# Mutating a minibinder against flagellar FliJ

The target is the flagellar protein FliJ from Pseudomonadota.

Target sequence: MVKRSVRLQTVLDLADRNETAAREALANAQKELNDEQLRLRQLDAYMCDYQTRIRGDGQANISVMQYANFQGFIHQLGIALEQQRKKLDFLRQQVDVCTQNWRLAHEKTKGMKDYIAVCRQAEKAEMDKREQQMLDEFSQLRNNYHSE

Starting binder sequence: MSLKELMEKIADALIKIAISLAKFYPDDDPDDAGDPFRILIELLKNFFKMFRAFEKEDDDEDEDEDEDD

Co-folded model of the target and the binder:
């Protein structure tokens, strides 16, 4: 009969694989969110620089027609940014879900590791007791043989 | 950075965002000409073509800075 701690090792291996998969899913979701945030930050920085220049802070001589064309461009940009914000909201929700999944998987793995450790301690104590009983029996047999 | 270079970086950033959104909202209909991000990409390209033509008339310093090889 296989010891309880050995049987439980298979369950722990499964829990560990599930935790690893959950960690990888969280890492992937976080990377997607970070990449999308970076795209928006880069665009925003360039747009702020551009708007500062066209407001007559001294560098560009822009005609009224050029300014009107750029205002139309800013309007089109607003449409694209709104769709991007919807994607960011979805990605944030995905990170939250993946975080919760990882926490649950981690708690299961930790709990199983702790329980297996308790089982191993109990099994060792029983083995030590059995060993001592065998040594006592050997000593008794030796004494019986020696007295004859 | 020249104004022309800045506009090109804005266009590049917008194109990257549009491609990302197209992947996020996949459309299996190849005839969907109403995809707002394909339309936005086309409008952006036309806008920058007009802007470059407008800048070319003055031989502006912004255009000259893009001649760095």
């Amino acid at each position: 009969m296989v010891k309880r701690s050995v049987r439980l090792q298979t369950v722990l291996d499964l829990a560990d694989r599930n935790e690893t998969a959950a960690r990888e899913a969280l890492a992937n979701a976080q990377k997607e969110l970070n990449d999308e945030q970076l795209r928006l930050r880069q665009l925003d920085a360039y747009m702020c620089d551009y708007q500062t220049r066209i407001r007559g802070d001294g560098q560009a001589n822009i005609s009224v027609m050029q300014y009107a064309n750029f205002q139309g461009f800013i309007h089109q940009l607003g449409i694209a940014l709104e769709q991007q914000r919807k994607k960011l909201d979805f990605l944030r929700q995905q990170v939250d879900v993946c975080t919760q999944n990882w926490r649950l998987a981690h708690e299961k793995t930790k709990g199983m590791k702790d329980y297996i450790a308790v089982c191993r301690q109990a099994e060792k104590a029983e083995m030590d007791k059995r060993e001592q009983q065998m040594l006592d029996e050997f000593s008794q047999l030796r004494n019986n043989y020696h007295s004859e | 950075m020249s104004l022309k270079e800045l506009m090109e970086k804005i266009a590049d950033a917008l194109i990257k965002i549009a491609i990302s959104l197209a992947k996020f909202y996949p459309d299996d209909d190849p005839d969907d000409a109403g995809d707002p991000f394909r339309i936005l990409i086309e409008l952006l390209k036309n806008f920058f073509k007009m802007f470059r033509a407008f800048e070319k008339e003055d031989d502006d310093e912004d255009e000259d800075e893009d001649e760095d090889d």

All structures and binding effects here, however plausible, are computed predictions rather than measurements.

## 1. F47->Y

Binder F47, in helix 2, packs against target F73. Is the F47->Y variant a stronger binder than the starting design?

Prediction: No, it's weaker, and the starting design remains the incumbent. No reliable complex emerges. The added hydroxyl may be unwelcome in this nonpolar spot.

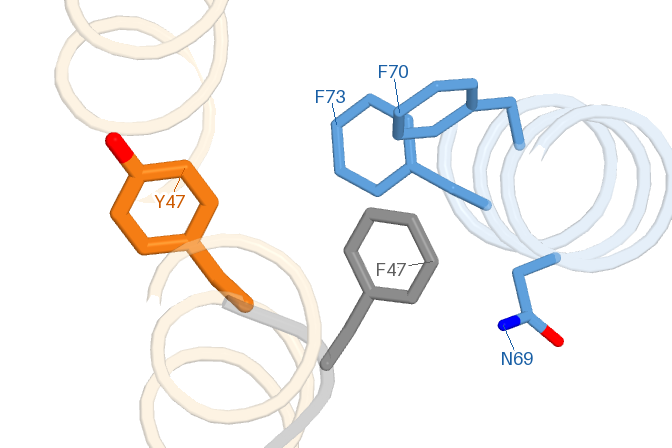
F47->Y laid onto the earlier pose, with the old side chain gray, the new one orange, and target N69, F70 and F73 blue. These views use one predicted model apiece and draw its polar contacts as dashes; the text follows the consensus of the predictions, so the two can differ.

## 2. L6->H

In helix 1, binder L6 contacts target Y46, D49, Y50 and R53. Is the L6->H variant a weaker or stronger partner?

Prediction: Weaker, it appears. Its placement on the target is uncertain. Polar histidine probably fits the tyrosine faces less well than leucine.

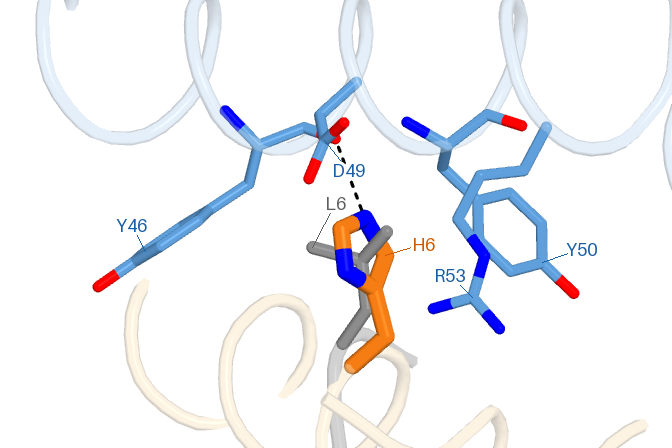
L6->H with target Y46, D49, Y50 and R53.

## 3. S20->R

Binder S20, in helix 1, hydrogen-bonds to target E36 and K87 and touches R39. Does S20->R do anything to binding at all?

Prediction: Not really, so the incumbent stays. Arginine forms a salt bridge with target E36 but sits near the positive R39 and K87, so attraction and repulsion may cancel. Binder M7, I10 and L14 also lose some packing.

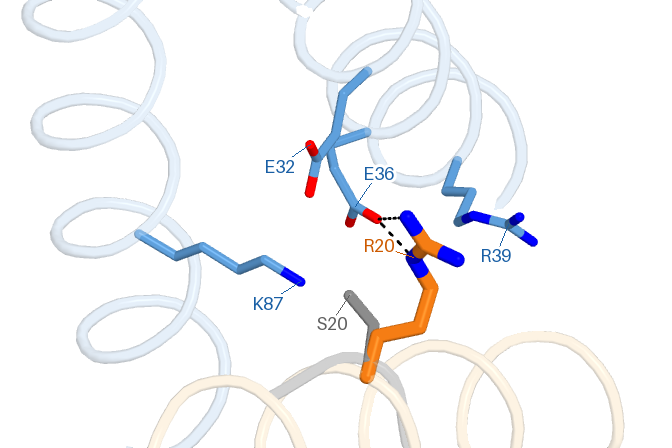
S20->R with target E32, E36, R39 and K87.

## 4. F54->V

Binder F54, in helix 2, rests against target Q66. Would F54->V hurt the binder's grip?

Prediction: No, binding should hold steady, and the incumbent stands. Valine makes no lasting contact, and binder L21 loses target Q84, suggesting that neither contact is essential here.

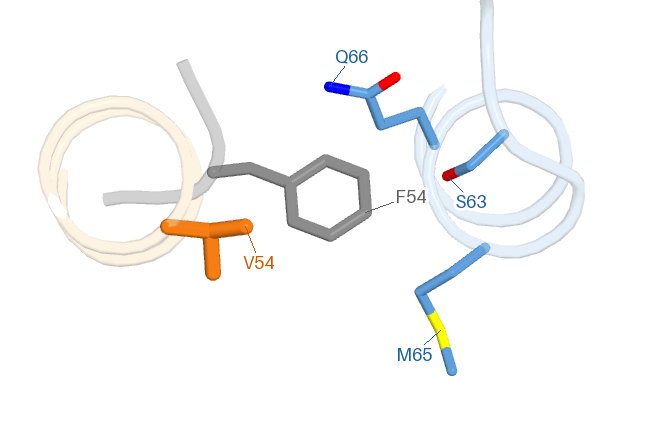
F54->V with target S63, M65 and Q66.

## 5. M50->Q

Binder M50, in helix 2, has no consistent target contact. Is the M50->Q variant a stronger binder?

Prediction: Yes, stronger, and it becomes the incumbent. Glutamine packs against target N69, plausibly a better match for an amide than for methionine. Elsewhere, binder Y25 engages target Q83 and binder L3 reaches R53, although binder I10 and L14 lose some packing.

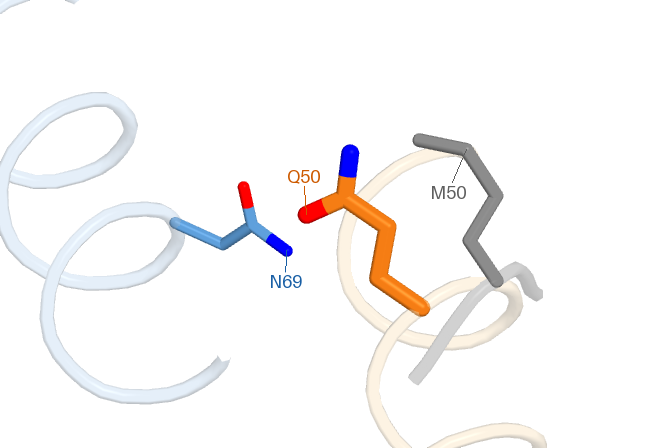
M50->Q with target N69.

## 6. K9->E

Binder K9, in helix 1, lies against target Y46. Is the K9->E variant a weaker or stronger partner than the incumbent?

Prediction: Weaker, it appears. Glutamate still touches Y46, but binder L3 loses target R53 and binder S20 loses a hydrogen bond to R39, while binder Y25 gains one to Q83. A positive charge may better suit the aromatic ring and nearby target D49.

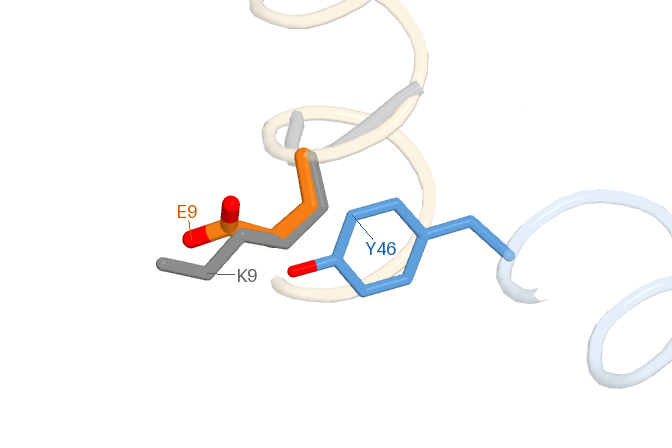
K9->E with target Y46.

## 7. M7->I

In the incumbent, helix 1 residue M7 packs against target Y50. Does M7->I do anything to binding?

Prediction: Yes, it weakens it sharply, leaving no dependable pose. Both residues are hydrophobic, so shape is the likely problem: branched isoleucine lacks methionine's reach and flexibility.

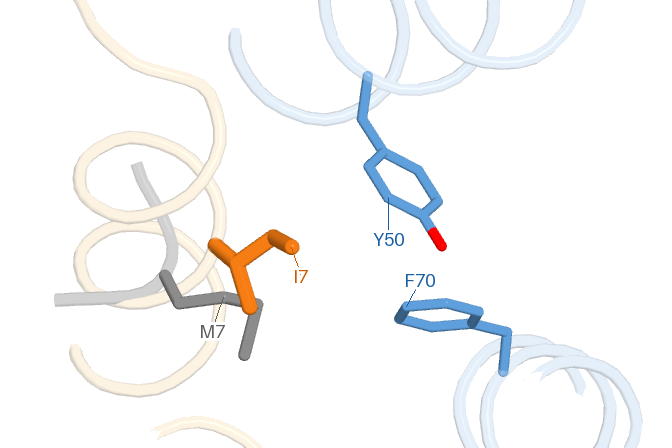
M7->I with target Y50 and F70.

## 8. I17->H

Binder I17, in helix 1, nestles among target R39, L43, L81 and Q84. Would I17->H hurt the grip?

Prediction: Yes, it would weaken binding greatly. The complex cannot be modelled with confidence. A polar ring probably fits poorly against the target's leucines.

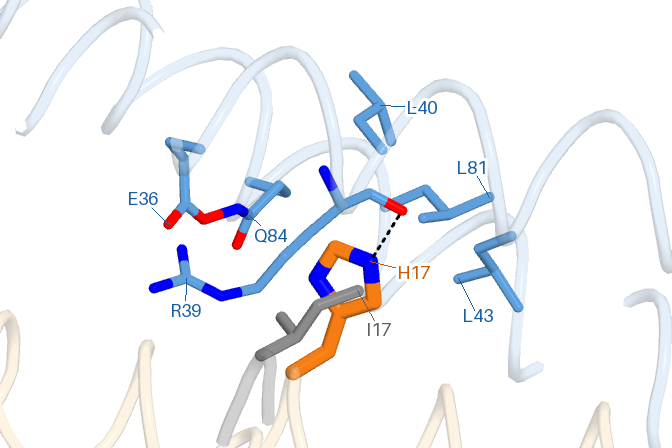
I17->H with target E36, R39, L40, L43, L81 and Q84.

## 9. D58->E

Binder D58, in helix 2, only grazes target N61. Is the D58->E variant a stronger binder?

Prediction: No, it binds about as well and is not kept. Glutamate preserves the charge and finds no regular partner, suggesting a peripheral position.

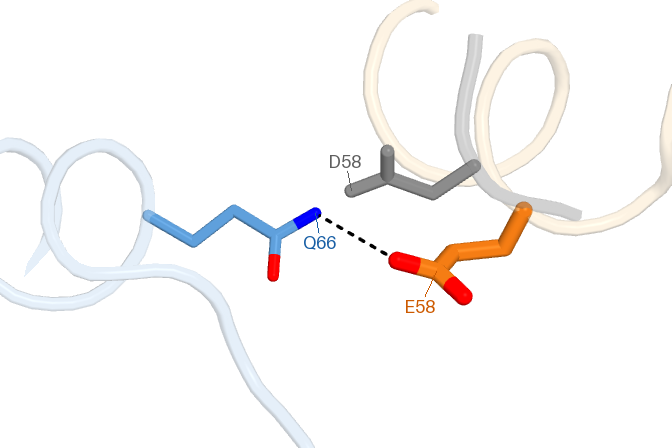
D58->E with target Q66, the old binder laid onto the new pose.

## 10. D28->R

Binder D28 sits in the loop between the helices, without lasting target contact. Is the D28->R variant a weaker or stronger partner?

Prediction: Stronger, it appears, so it joins M50->Q in the incumbent. Arginine makes no lasting contact either. Binder L14 trades target L43 for L77, and binder Y25's hydrogen bond shifts from the backbone of target Q83 to its side chain. The effect seems indirect, perhaps from easing repulsion within the acidic loop.

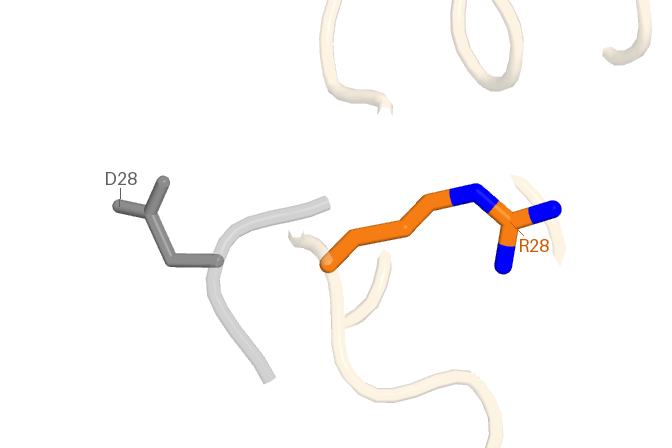
D28->R, the old binder laid onto the new pose, with no target residue close enough to draw.

## 11. D35->E

Binder D35, at the loop's end, has no regular target partner. Does D35->E do anything to binding?

Prediction: Yes, it weakens it severely. Glutamate also stays off the target. Binder P36 loses target Q83 and binder L3 loses R53 and I54, although binder L14 gains packing. Aspartate often caps the start of a helix, and the longer glutamate may do this poorly for helix 2.

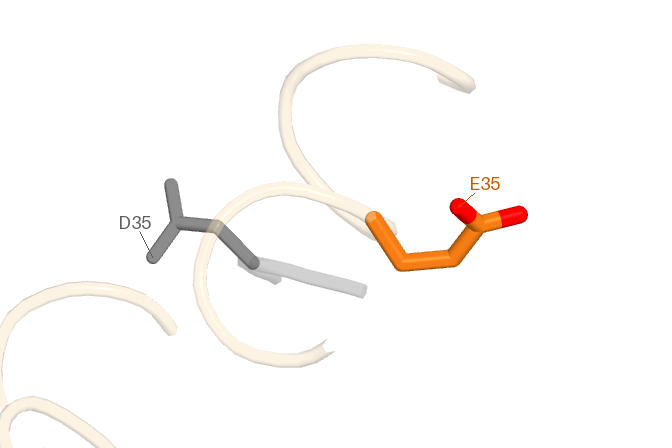
D35->E, with no target residue close enough to draw.

## 12. I39->T

Binder I39, in helix 2, touches target A80. Would I39->T hurt the grip?

Prediction: No, binding should hold steady, and the incumbent is unchanged. Threonine still touches A80, so a smaller branched side chain seems sufficient.

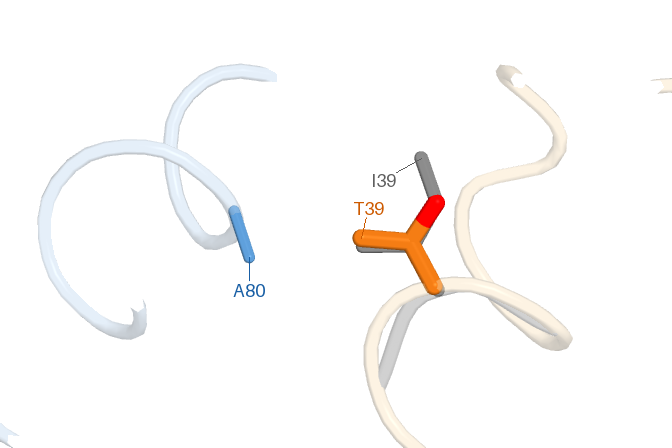
I39->T with target A80.

## 13. E57->Q

Binder E57, in helix 2, makes no persistent target contact. Is the E57->Q variant a stronger binder?

Prediction: No, it binds about as well, and the incumbent stays. Glutamine is equally unengaged, so this charge probably matters little.

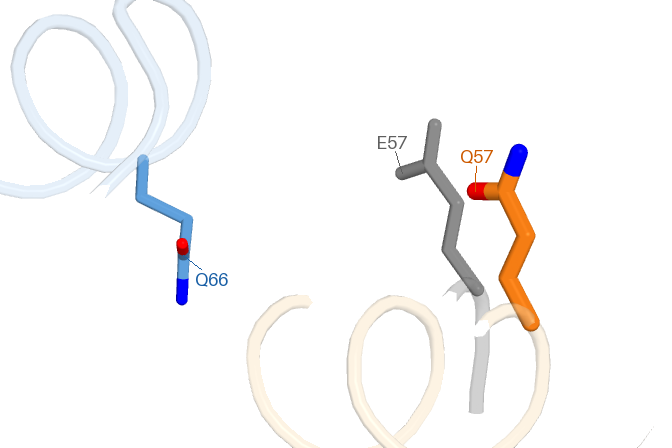
E57->Q with target Q66.

## 14. F24->Y

Binder F24, at the end of helix 1, packs against target K87 and F90. Is the F24->Y variant a weaker or stronger partner?

Prediction: Weaker, it appears. Tyrosine keeps the same neighbors, so contacts don't explain the loss. Its hydroxyl may be costly to accommodate.

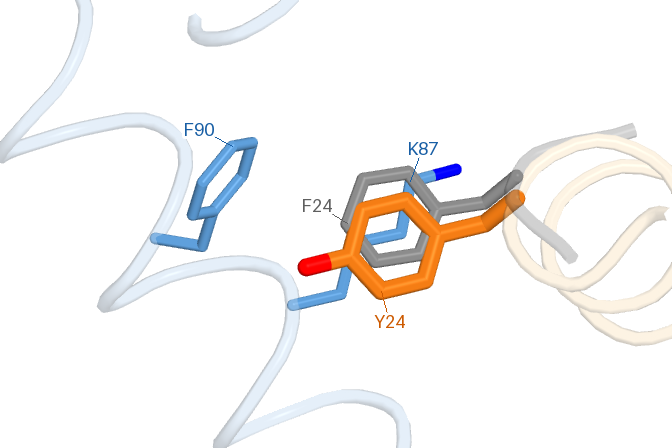
F24->Y with target K87 and F90.

## 15. D32->E

Binder D32 is a loop residue with no stable target contact. Does D32->E do anything to binding?

Prediction: Not really, it's neutral and is not adopted. Glutamate stays clear of the target, though binder L14 regains target L43. This position apparently accepts either acid.

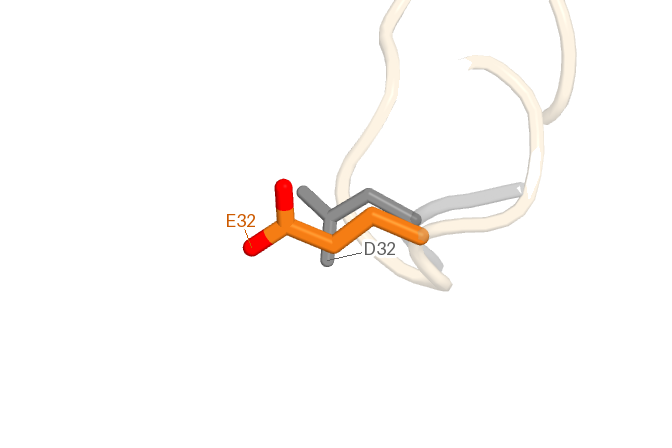
D32->E, with no target residue close enough to draw.

## 16. F24->V

The incumbent still has F24 against target K87 and F90. Would F24->V hurt the grip?

Prediction: Yes, it would weaken binding greatly. Valine keeps K87 but loses F90. Binder L3 also loses target R53 and I54, and binder L14 swaps L77 for L43. Together with the tyrosine result, this suggests a preference for a large, wholly nonpolar ring.

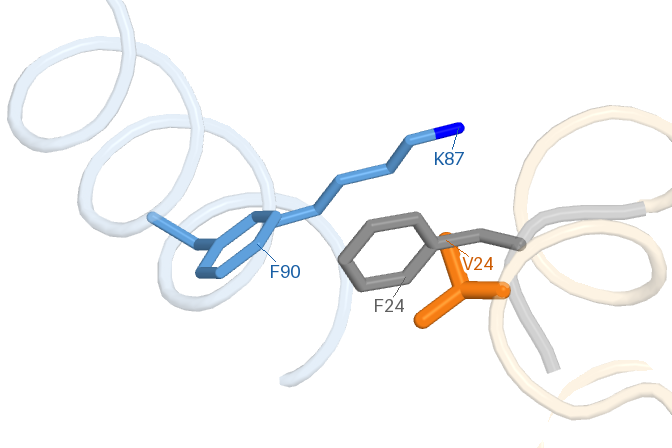
F24->V with target K87 and F90.

## 17. L14->I

In the incumbent, helix 1 residue L14 packs against target L77. Is the L14->I variant a stronger binder?

Prediction: Yes, stronger, and it becomes the incumbent. Isoleucine touches target L43, F73 and L77 together, while binder M7 gains F70 and binder I17 gains L81. Its branching probably fits this hydrophobic patch better than leucine, whose partners shift between designs.

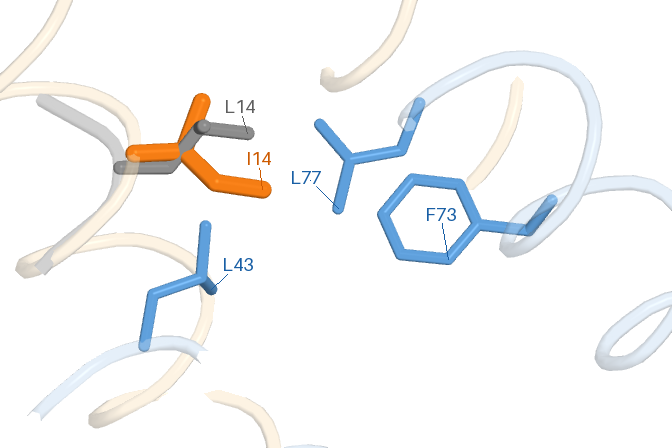
L14->I with target L43, F73 and L77.

## 18. P36->A

Binder P36 begins helix 2 and rests against target Q83. Is the P36->A variant a weaker or stronger partner?

Prediction: Much weaker, it appears. Alanine no longer holds Q83, and binder Y25 loses its packing there too. Binder L3 and M7 lose target I54 and F70, respectively. Proline's rigid ring may both supply a contact and set the angle of helix 2.

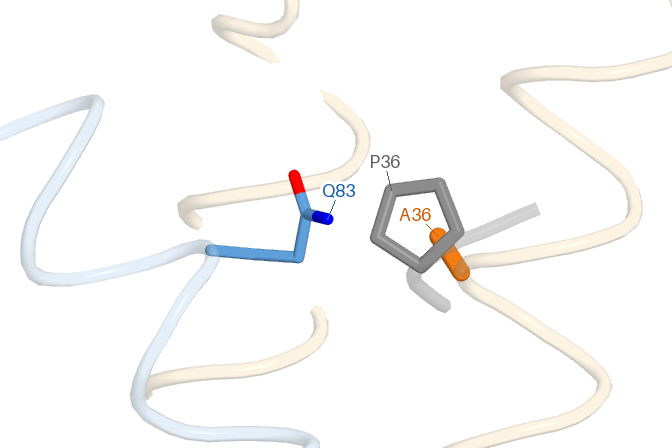
P36->A with target Q83.

## The resulting design

The best design carries M50->Q, D28->R and L14->I. It is predicted to bind far better than the starting design, with a confidently modelled interface.

Final sequence: MSLKELMEKIADAIIKIAISLAKFYPDRDPDDAGDPFRILIELLKNFFKQFRAFEKEDDDEDEDEDEDD

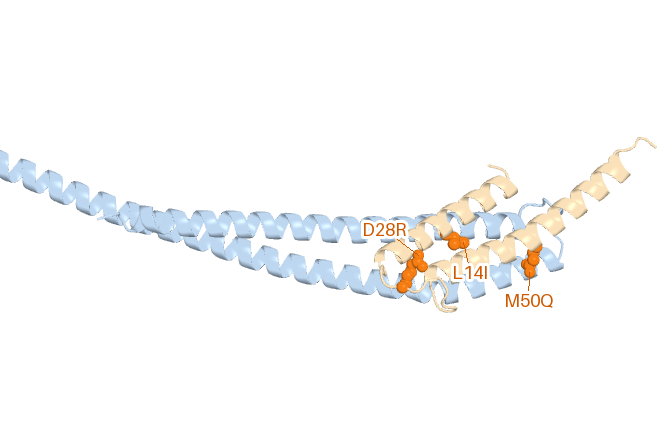
The final complex, with the target pale blue, the binder pale orange and the side chains that differ from the start as orange spheres.

## What this target wants

The predictions favor a closely fitted hydrophobic face on binder helix 1. That means leucine at position 6 against target Y46 and Y50, flexible methionine at 7 against Y50 and F70, and isoleucine at 14 and 17 against the patch formed by L43, F73, L77 and L81. Unmodified phenylalanine is preferred at binder 24, facing target K87 and F90, and at binder 47, facing F70 and F73.

Around this core, the predictions favor binder K9 beside target Y46 and glutamine at binder 50. Binder S20 hydrogen-bonds to target E36, R39 and K87, and arginine there offers no gain. In and beside the binder's loop, R28, D35 and P36 are favored, probably in part for shaping the binder itself. Binder positions 32, 39, 54, 57 and 58 tolerate the substitutions tried.

The changes to avoid, by these predictions, are histidine or tyrosine at the nonpolar positions tested, branching at binder 7, a small side chain at 24, a negative charge at 9, and even modest changes where the loop meets helix 2.